# An antibody Fv against a VapC family toxin

The starting design was an antibody Fv set against a largely helical face of its target, a type II toxin-antitoxin VapC family toxin from Micropruina sp. All structures and binding outcomes described here were computed, and none was measured. Residues are numbered sequentially along each chain.

Target sequence: MRQSWFVDTSVLLLAAGGEHPDREPSRVFLDTAVSTGQAVHASIEAMQEYLFHRMRVTDRPRALRETRALLAVLHLHEVTAAVFRRSLGVVESTPLRGRGALHAATALEVGFDRIVTLDRDFVQVPGLVAVHPRDATAGQ

Starting design: VH: QVQLVQSGAEVKKPGASVKLSCKASGYDFTAYIMNWVRQAPGQGLEWIGRIWPLLGYGSYAQKFQGRATLTADESTSTAYMELSSLRSEDTAVYFCARRERPGGHTFFLYWGQGTLVTVSS VL: DIQMTQSPSSLSASVGDRVTITCRASQSAGNALNWYQQKPGKAPKLLIYAASSLQSGVPSRFSGSGSGTDFTLTISSLQPEDFATYYCQQQYSKDPTFGQGTKVEIK

The predicted pose of the binder on its target:
Amino acid sequence: MRQSWFVDTSVLLLAAGGEHPDREPSRVFLDTAVSTGQAVHASIEAMQEYLFHRMRVTDRPRALRETRALLAVLHLHEVTAAVFRRSLGVVESTPLRGRGALHAATALEVGFDRIVTLDRDFVQVPGLVAVHPRDATAGQ
Amino acid sequence: QVQLVQSGAEVKKPGASVKLSCKASGYDFTAYIMNWVRQAPGQGLEWIGRIWPLLGYGSYAQKFQGRATLTADESTSTAYMELSSLRSEDTAVYFCARRERPGGHTFFLYWGQGTLVTVSS
Amino acid sequence: DIQMTQSPSSLSASVGDRVTITCRASQSAGNALNWYQQKPGKAPKLLIYAASSLQSGVPSRFSGSGSGTDFTLTISSLQPEDFATYYCQQQYSKDPTFGQGTKVEIK
Repeated sequence: MRQSWFVDTSVLLLAAGGEHPDREPSRVFLDTAVSTGQAVHASIEAMQEYLFHRMRVTDRPRALRETRALLAVLHLHEVTAAVFRRSLGVVESTPLRGRGALHAATALEVGFDRIVTLDRDFVQVPGLVAVHPRDATAGQ
Repeated sequence: QVQLVQSGAEVKKPGASVKLSCKASGYDFTAYIMNWVRQAPGQGLEWIGRIWPLLGYGSYAQKFQGRATLTADESTSTAYMELSSLRSEDTAVYFCARRERPGGHTFFLYWGQGTLVTVSS
Repeated sequence: DIQMTQSPSSLSASVGDRVTITCRASQSAGNALNWYQQKPGKAPKLLIYAASSLQSGVPSRFSGSGSGTDFTLTISSLQPEDFATYYCQQQYSKDPTFGQGTKVEIK
């Protein structure tokens, strides 16, 4: 009966990353959700994106350990042909680029009307409300 | 296979600090939140705080905010708890415990053996 | 924070007795309620999670029930190895809290 959330990769990268004004809000959101039995959903593509960026700023062994730890925490959704087709429509009608469009399309396809993100371009996606981690935490 | 091995007993004077360790083995250290719980002689269990090694993020019970510091060293799979400005009422056995989350249900299944900290003049 | 109050503080019982320990939450804890057993000089041992789920390896004489604010741990037939202190613990809120404990003494 606990709440579920859909996140894009930006929340995960900021929580794990270096100093940034949105790091602590992202950490607090994730800690609260995980601690109170709330499900945190993402596209499986978020894991590839996370691994890619963390390998660039840390090292291969650490990036792999972090990604495996997130696999154990998150509820992940496949990128299906239906999701991919929907993502092309998102690219056509919004400023989102390919990977962001996949996150939006996945959220919509699995039935979310909100996405927790730091990327302002999600506000342009019909049917989806972009929620900052700080605001998501307030609604927990 | 999961094991949590804690550092040895400490004797401290009031006003000092203590830093305890909890070395984990048999699992992916970064995937699980580590909790710290203490128990004064003859008393119940009291939660101190938690650290998520993946994020390096610690969260604390209000009573310990400002005095307790939780850290984690991924390279040695070791969690640390530091308690400053010690008082006699901080005399307790300090446990580390790994938080489990199967199906979103949270509980402490694996515990360290405990470390006695005695604060006396 | 959700405060947990256990009852009784201690009890004495004979081998074979049915023992009942209660735990009351100051506000709803849903089913996010765990029970631990602790023997002198040892770390706590998980018995029950999610109010009523028996942890693997725990004898079936232990059972848990309740939801919301009222929870019960039952030992159907007390054994000599059940001499211990029992704690409830909620994790419905962000920060867990423990009950004060119930000491079970064997006559």

Heavy-chain CDR-H2 supplied much of the interface. Its W52 lay against target L30, V34 and V73, its L54 against target E66, A69 and L70, and its L55 and Y57 against the region around target R27. Heavy-chain R50 and light-chain K94 formed salt bridges with target D31, while CDR-H3 reached target V34 and S35. Farther out, heavy-chain framework E74 paired with target R62, and light-chain Y92 met target R2.

Each candidate was made from the best design so far, called the parent, and compared with it.

## Heavy-chain D28Y and R101W

Heavy-chain D28, in CDR-H1, only grazed target R65, R68 and A69. Heavy-chain R101, in CDR-H3, rested on target V34 and hydrogen-bonded to its backbone. Together, D28Y and R101W left predicted affinity about at the parent's level, and neither was kept.

The tyrosine settled against target R68 and the tryptophan against target V73, while heavy-chain R99 lost its hydrogen bond to target S35. Gains and losses may have cancelled.

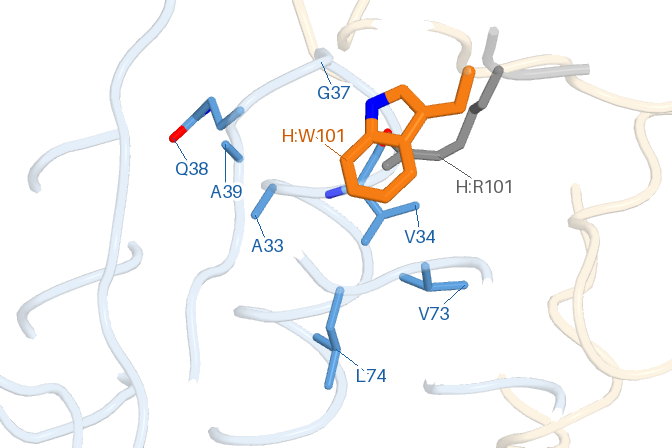
Heavy-chain R101W near target V34 and V73, with the old side chain gray, the new one orange and target residues blue. Here and below, any dashes link polar atoms that lie close in one sampled model; the discussion ignores those that don't recur across predictions.

## Heavy-chain L55G and G104R

Heavy-chain L55 lay against target A15 and A16 and made a backbone hydrogen bond with target R27. Heavy-chain G104, in CDR-H3, just brushed target G37. Combining L55G and G104R severely hindered predicted binding, and the parent stayed.

No reliable pose emerged. Removing a nonpolar side chain or crowding the target with an arginine could each have been responsible.

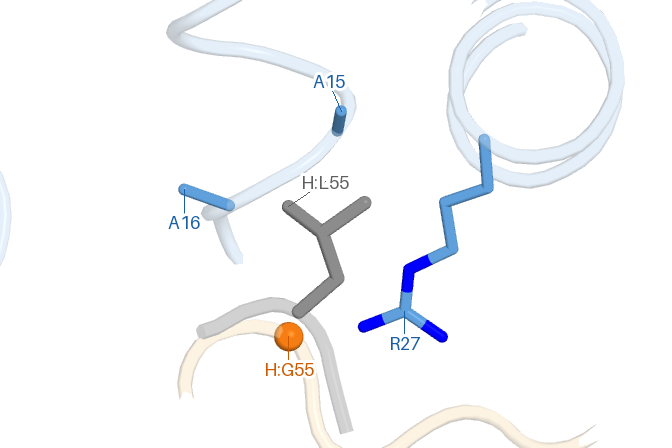
Heavy-chain L55G, laid onto the parent's pose, with target A15, A16 and R27.

## Heavy-chain R101H

The next edit put histidine in place of the arginine that touched target V34. The candidate was predicted to roughly match the parent and was set aside.

The histidine found no lasting contact, although heavy-chain L55 gained target L30 and heavy-chain E74 paired with target R65. The arginine's hydrogen bond appeared dispensable.

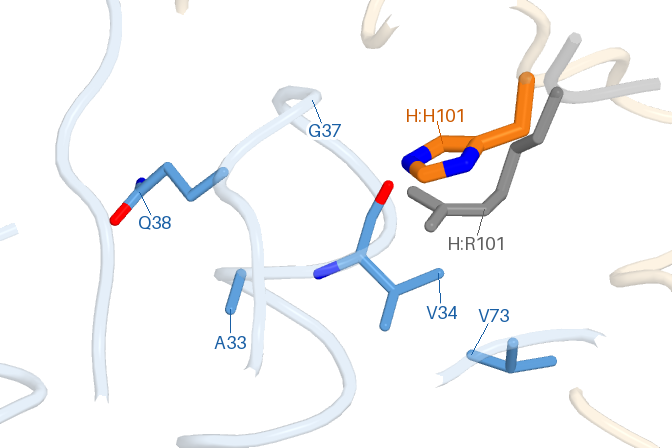
Heavy-chain R101H beside target V34, G37 and V73.

## Heavy-chain R101Y

Tyrosine was then tried at the same position, exchanging the charged group near target V34 for a phenol ring. In the prediction this looked like an even trade, and the arginine remained.

The ring lay against target V34 without the hydrogen bond, and heavy-chain L55 lost target A16. With three replacements tolerated, position 101 seemed to place few demands on its side chain.

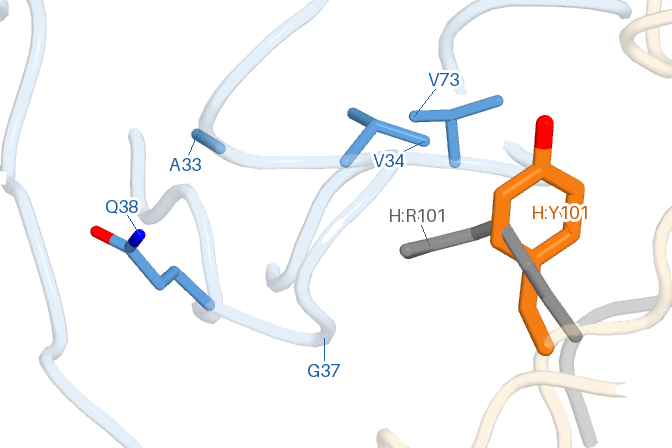
Heavy-chain R101Y beside target V34, G37 and V73.

## Heavy-chain Y57E and light-chain S93L

Heavy-chain Y57 covered target R27, V28 and D31, whereas light-chain S93, in CDR-L3, scarcely reached target S35 and T36. The predicted consequence of Y57E with S93L was a large loss of binding, and both were discarded.

The complex could not be modelled with confidence. Glutamate would remove a broad ring and bring negative charge near target D31, a plausible cause, though this candidate could not separate the edits.

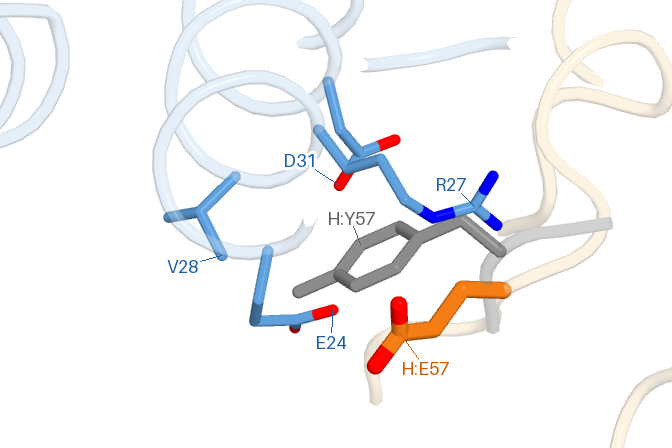
Heavy-chain Y57E with target E24, R27, V28 and D31.

## Light-chain K94Y

Light-chain K94, in CDR-L3, formed a salt bridge with target D31. Relative to the parent, K94Y sharply lowered predicted affinity and was rejected.

Again there was no dependable pose. Tyrosine could not supply the positive charge, and its rigid ring may have fitted poorly where a flexible lysine had lain.

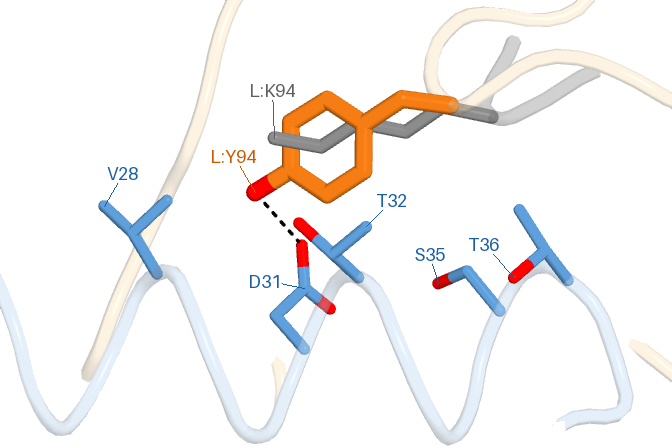
Light-chain K94Y with target D31, T32, S35 and T36.

## Light-chain Q91L

Light-chain Q91, also in CDR-L3, made only glancing contact with target S35. For this binder, Q91L helped predicted binding, and the candidate became the parent.

The leucine merely skimmed target S35 and T36, and heavy-chain R101 lost its hold on target V34, so the contacts did not explain the gain. A compact nonpolar residue may have helped seat the neighbouring loops.

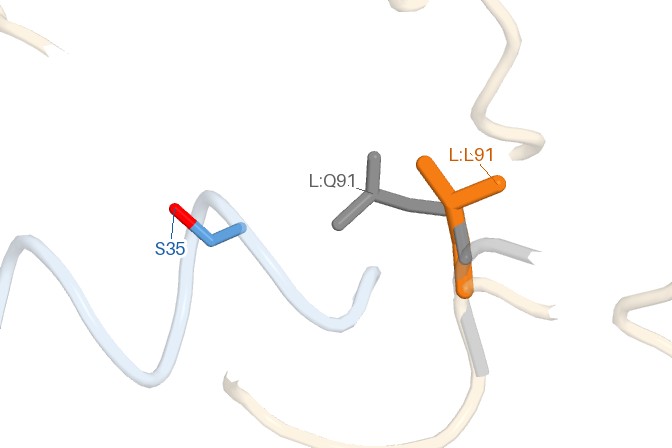
Light-chain Q91L beside target S35.

## Heavy-chain L55A

In the new parent, heavy-chain L55 lay against target A15 and L30 and retained its backbone hydrogen bond with target R27. Shortening it to alanine left the parent the far better predicted binder, so leucine stayed.

No trustworthy pose was found. A methyl group was probably too short to reach this nonpolar patch, which suggested that L55G alone could have accounted for the earlier loss.

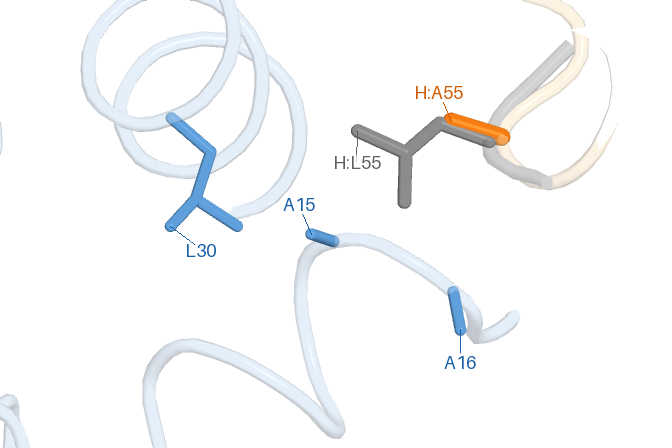
Heavy-chain L55A, laid onto the parent's pose, with target A15, A16 and L30.

## Heavy-chain Y57I

Heavy-chain Y57 now spanned target E24, R27, V28 and D31. Its replacement by isoleucine looked like a step backward in predicted binding and was not adopted.

Isoleucine kept target R27 and D31 but missed E24 and V28. Heavy-chain G56 gained a backbone hydrogen bond with target R27, while heavy-chain E74 lost its salt bridge to target R62. A broad ring probably covered this helix better than a shorter, branched side chain.

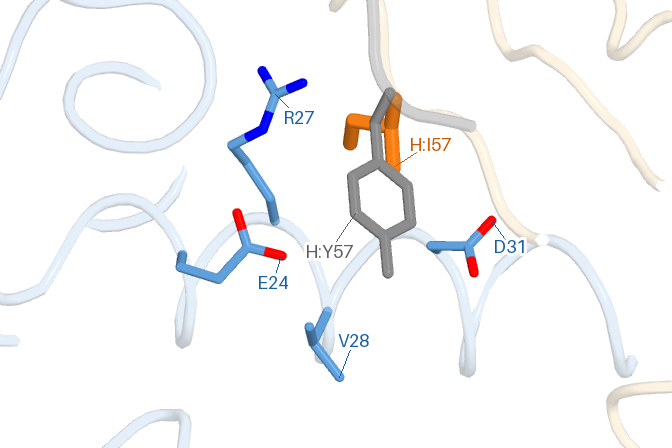
Heavy-chain Y57I with target E24, R27, V28 and D31.

## Light-chain L91W

Light-chain L91, lightly touching target S35 and T36, was enlarged to tryptophan. The computed effect on complex formation was a large loss, and leucine was retained.

The indole hardly touched target S35, and light-chain K94 came against target T36. These small shifts did not account for the result. The position may have suited a nonpolar side chain only if it was of modest size.

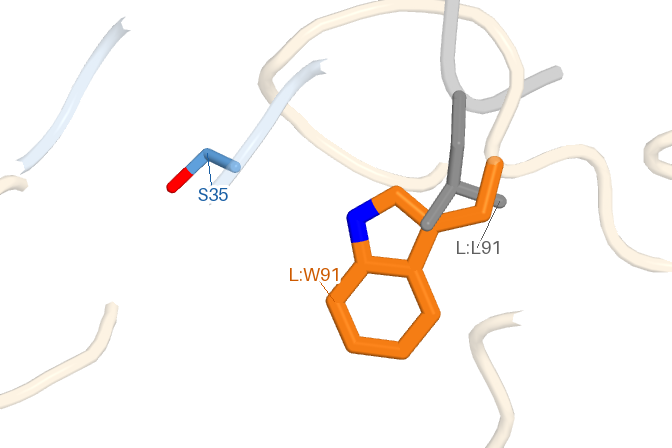
Light-chain L91W beside target S35.

## Heavy-chain L55Q

Glutamine offered a polar side chain of similar size in place of the leucine against target A15 and L30. Predicted affinity fell far below the parent's, and the edit was dropped.

The glutamine only grazed target A15, R27 and L30, despite new packing elsewhere by heavy-chain I33 and E74. Taken with the glycine and alanine candidates, this implied that the site needed both bulk and nonpolar character.

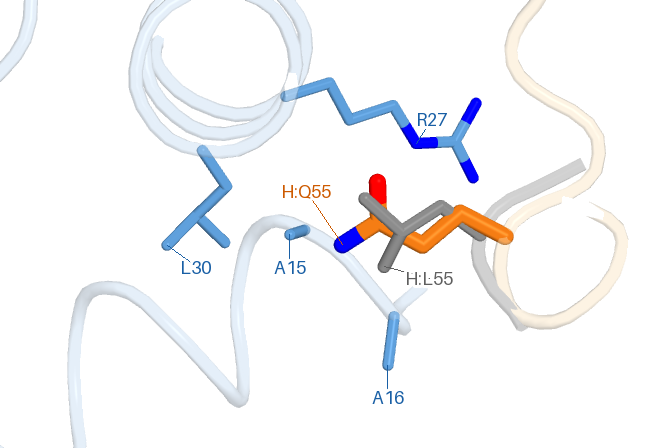
Heavy-chain L55Q with target A15, A16, R27 and L30.

## Heavy-chain R99S

By this stage heavy-chain R99, in CDR-H3, rested on target S35 without its original hydrogen bond. R99S was predicted to help binding and was carried into the parent.

Serine made no persistent contact itself. However, heavy-chain I33 gained target S35, heavy-chain W52 gained target D31, and heavy-chain T106 gained target T36. Removing a long, charged side chain may have let its neighbours settle closer to the helix.

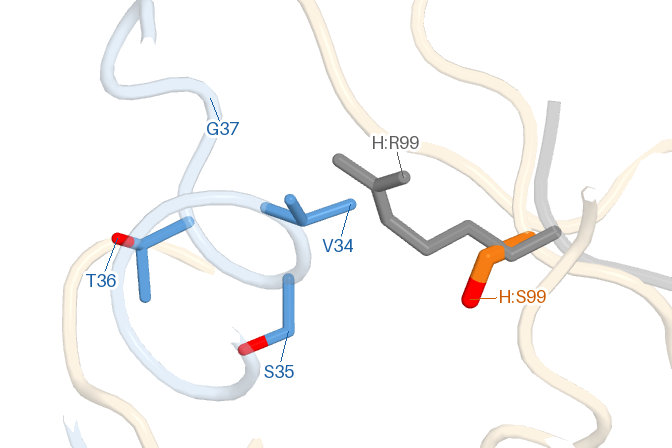
Heavy-chain R99S with target V34, S35, T36 and G37.

## Heavy-chain D28S

Heavy-chain D28 lay at the margin of the interface, barely reaching target R68 and A69. With serine there, the candidate was expected to bind about as well as the parent, which stayed unchanged.

The serine had no stable contact. Despite the nearby target arginine, the aspartate's charge apparently contributed little.

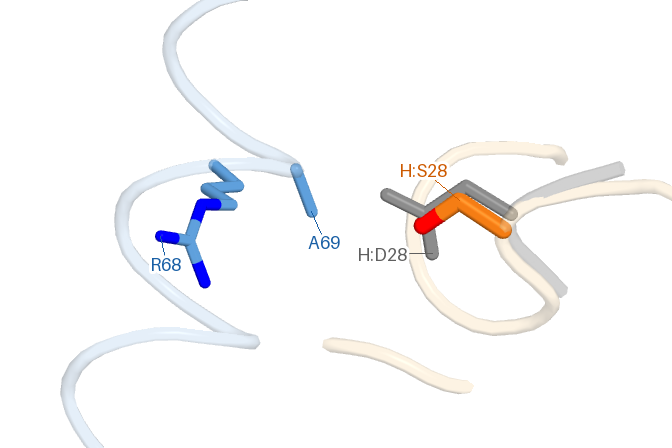
Heavy-chain D28S near target R68 and A69.

## Light-chain S93L

Light-chain S93, now just brushing target T36, was changed to leucine on its own. The prediction looked like a wash, and the edit was not kept.

Leucine touched target T36 no more closely. Its tolerance pointed to heavy-chain Y57E as the likelier cause of the earlier paired loss, although the parent had changed since then.

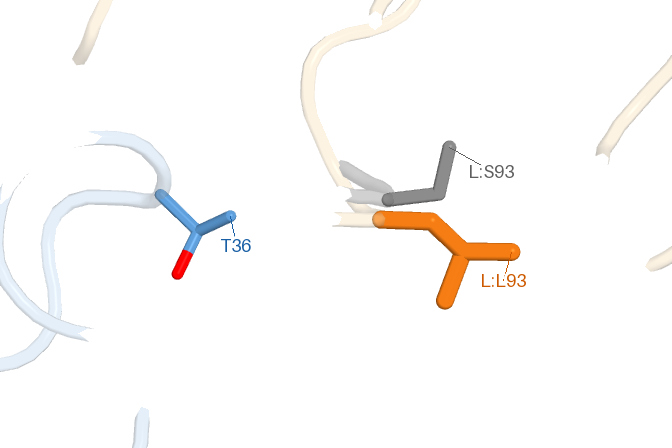
Light-chain S93L beside target T36.

## Heavy-chain S99H and T106V

Heavy-chain S99 had no regular partner, while heavy-chain T106, also in CDR-H3, lay against target T36. S99H and T106V together brought a gain in predicted binding, and both entered the parent.

The histidine rested on target S35 and hydrogen-bonded to its backbone, perhaps restoring contact without arginine's length and fixed charge. Valine kept the contact with target T36, offering a methyl group in place of a hydroxyl. Neither edit was tested alone, so the credit could not be divided.

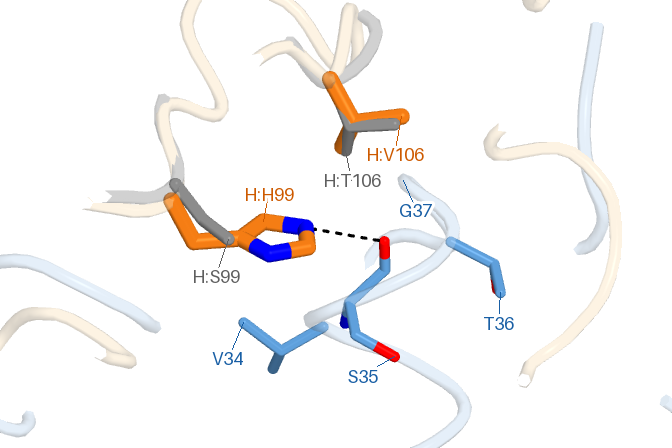
Heavy-chain S99H and T106V with target V34, S35, T36 and G37.

## Heavy-chain R50K

Heavy-chain R50 lay against target D31 and S35, forming a salt bridge with the first and a hydrogen bond with the second. R50K held predicted affinity near the parent's, and arginine was retained.

Lysine preserved the salt bridge and the packing on target S35 but not the hydrogen bond, and heavy-chain I33 lost target V34. The positive charge probably mattered more than the group that carried it.

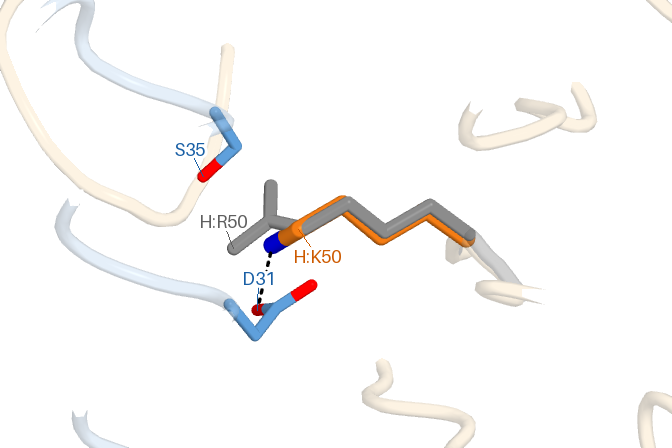
Heavy-chain R50K with target D31 and S35.

## Light-chain Y92T

Light-chain Y92, in CDR-L3, lay against target R2, a loop residue, and made a backbone hydrogen bond with it. Y92T was essentially neutral for predicted binding and was not taken forward.

Threonine lost target R2 and only skimmed target T36, while heavy-chain T30 gained target A69. The contact with the target's N-terminal end seemed to add little.

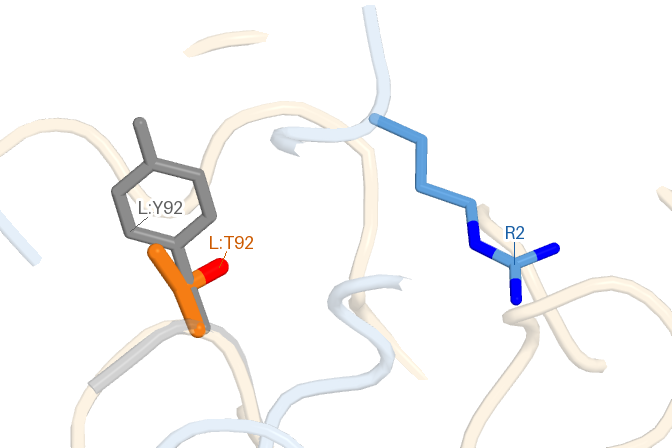
Light-chain Y92T near target R2.

## The resulting design and what the target favored

The best design carried light-chain Q91L and heavy-chain R99H and T106V. It was predicted to bind far better than the starting design, with a confidently modelled interface.

Final design: VH: QVQLVQSGAEVKKPGASVKLSCKASGYDFTAYIMNWVRQAPGQGLEWIGRIWPLLGYGSYAQKFQGRATLTADESTSTAYMELSSLRSEDTAVYFCARHERPGGHVFFLYWGQGTLVTVSS VL: DIQMTQSPSSLSASVGDRVTITCRASQSAGNALNWYQQKPGKAPKLLIYAASSLQSGVPSRFSGSGSGTDFTLTISSLQPEDFATYYCQQLYSKDPTFGQGTKVEIK

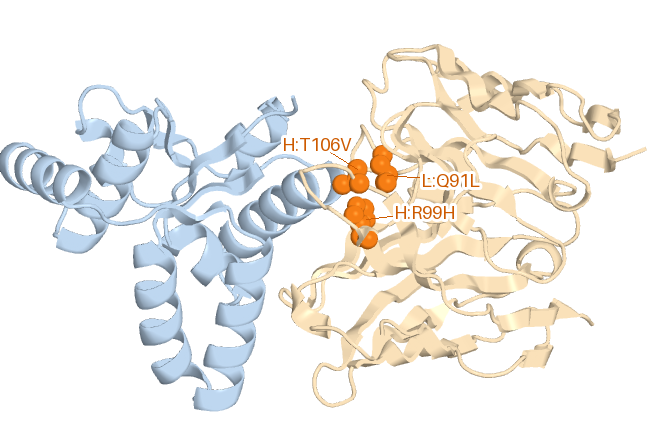
The whole final complex, with the target pale blue, the binder pale orange and side chains that differ from the start as orange spheres.

The predictions favored an intact CDR-H2, with leucine at heavy-chain 55 against target A15 and L30 and a broad aromatic ring at heavy-chain 57 across target R27, V28 and D31. Heavy-chain W52 and L54 supplied further nonpolar packing, though neither was varied. Positive charge near target D31 also appeared to be favored. Arginine or lysine served at heavy-chain 50, and lysine was much preferred to tyrosine at light-chain 94, although its salt bridge was not among the final contacts.

The predicted gains came around target S35 and T36, from leucine at light-chain 91, removal of arginine at heavy-chain 99, and then histidine there together with valine at heavy-chain 106. Heavy-chain 28 and 101 and light-chain 92 and 93 tolerated the changes tried without benefit. Above all, the predictions argued against small or polar residues at heavy-chain 55, loss of the ring at heavy-chain 57, tyrosine at light-chain 94 and a bulky ring at light-chain 91.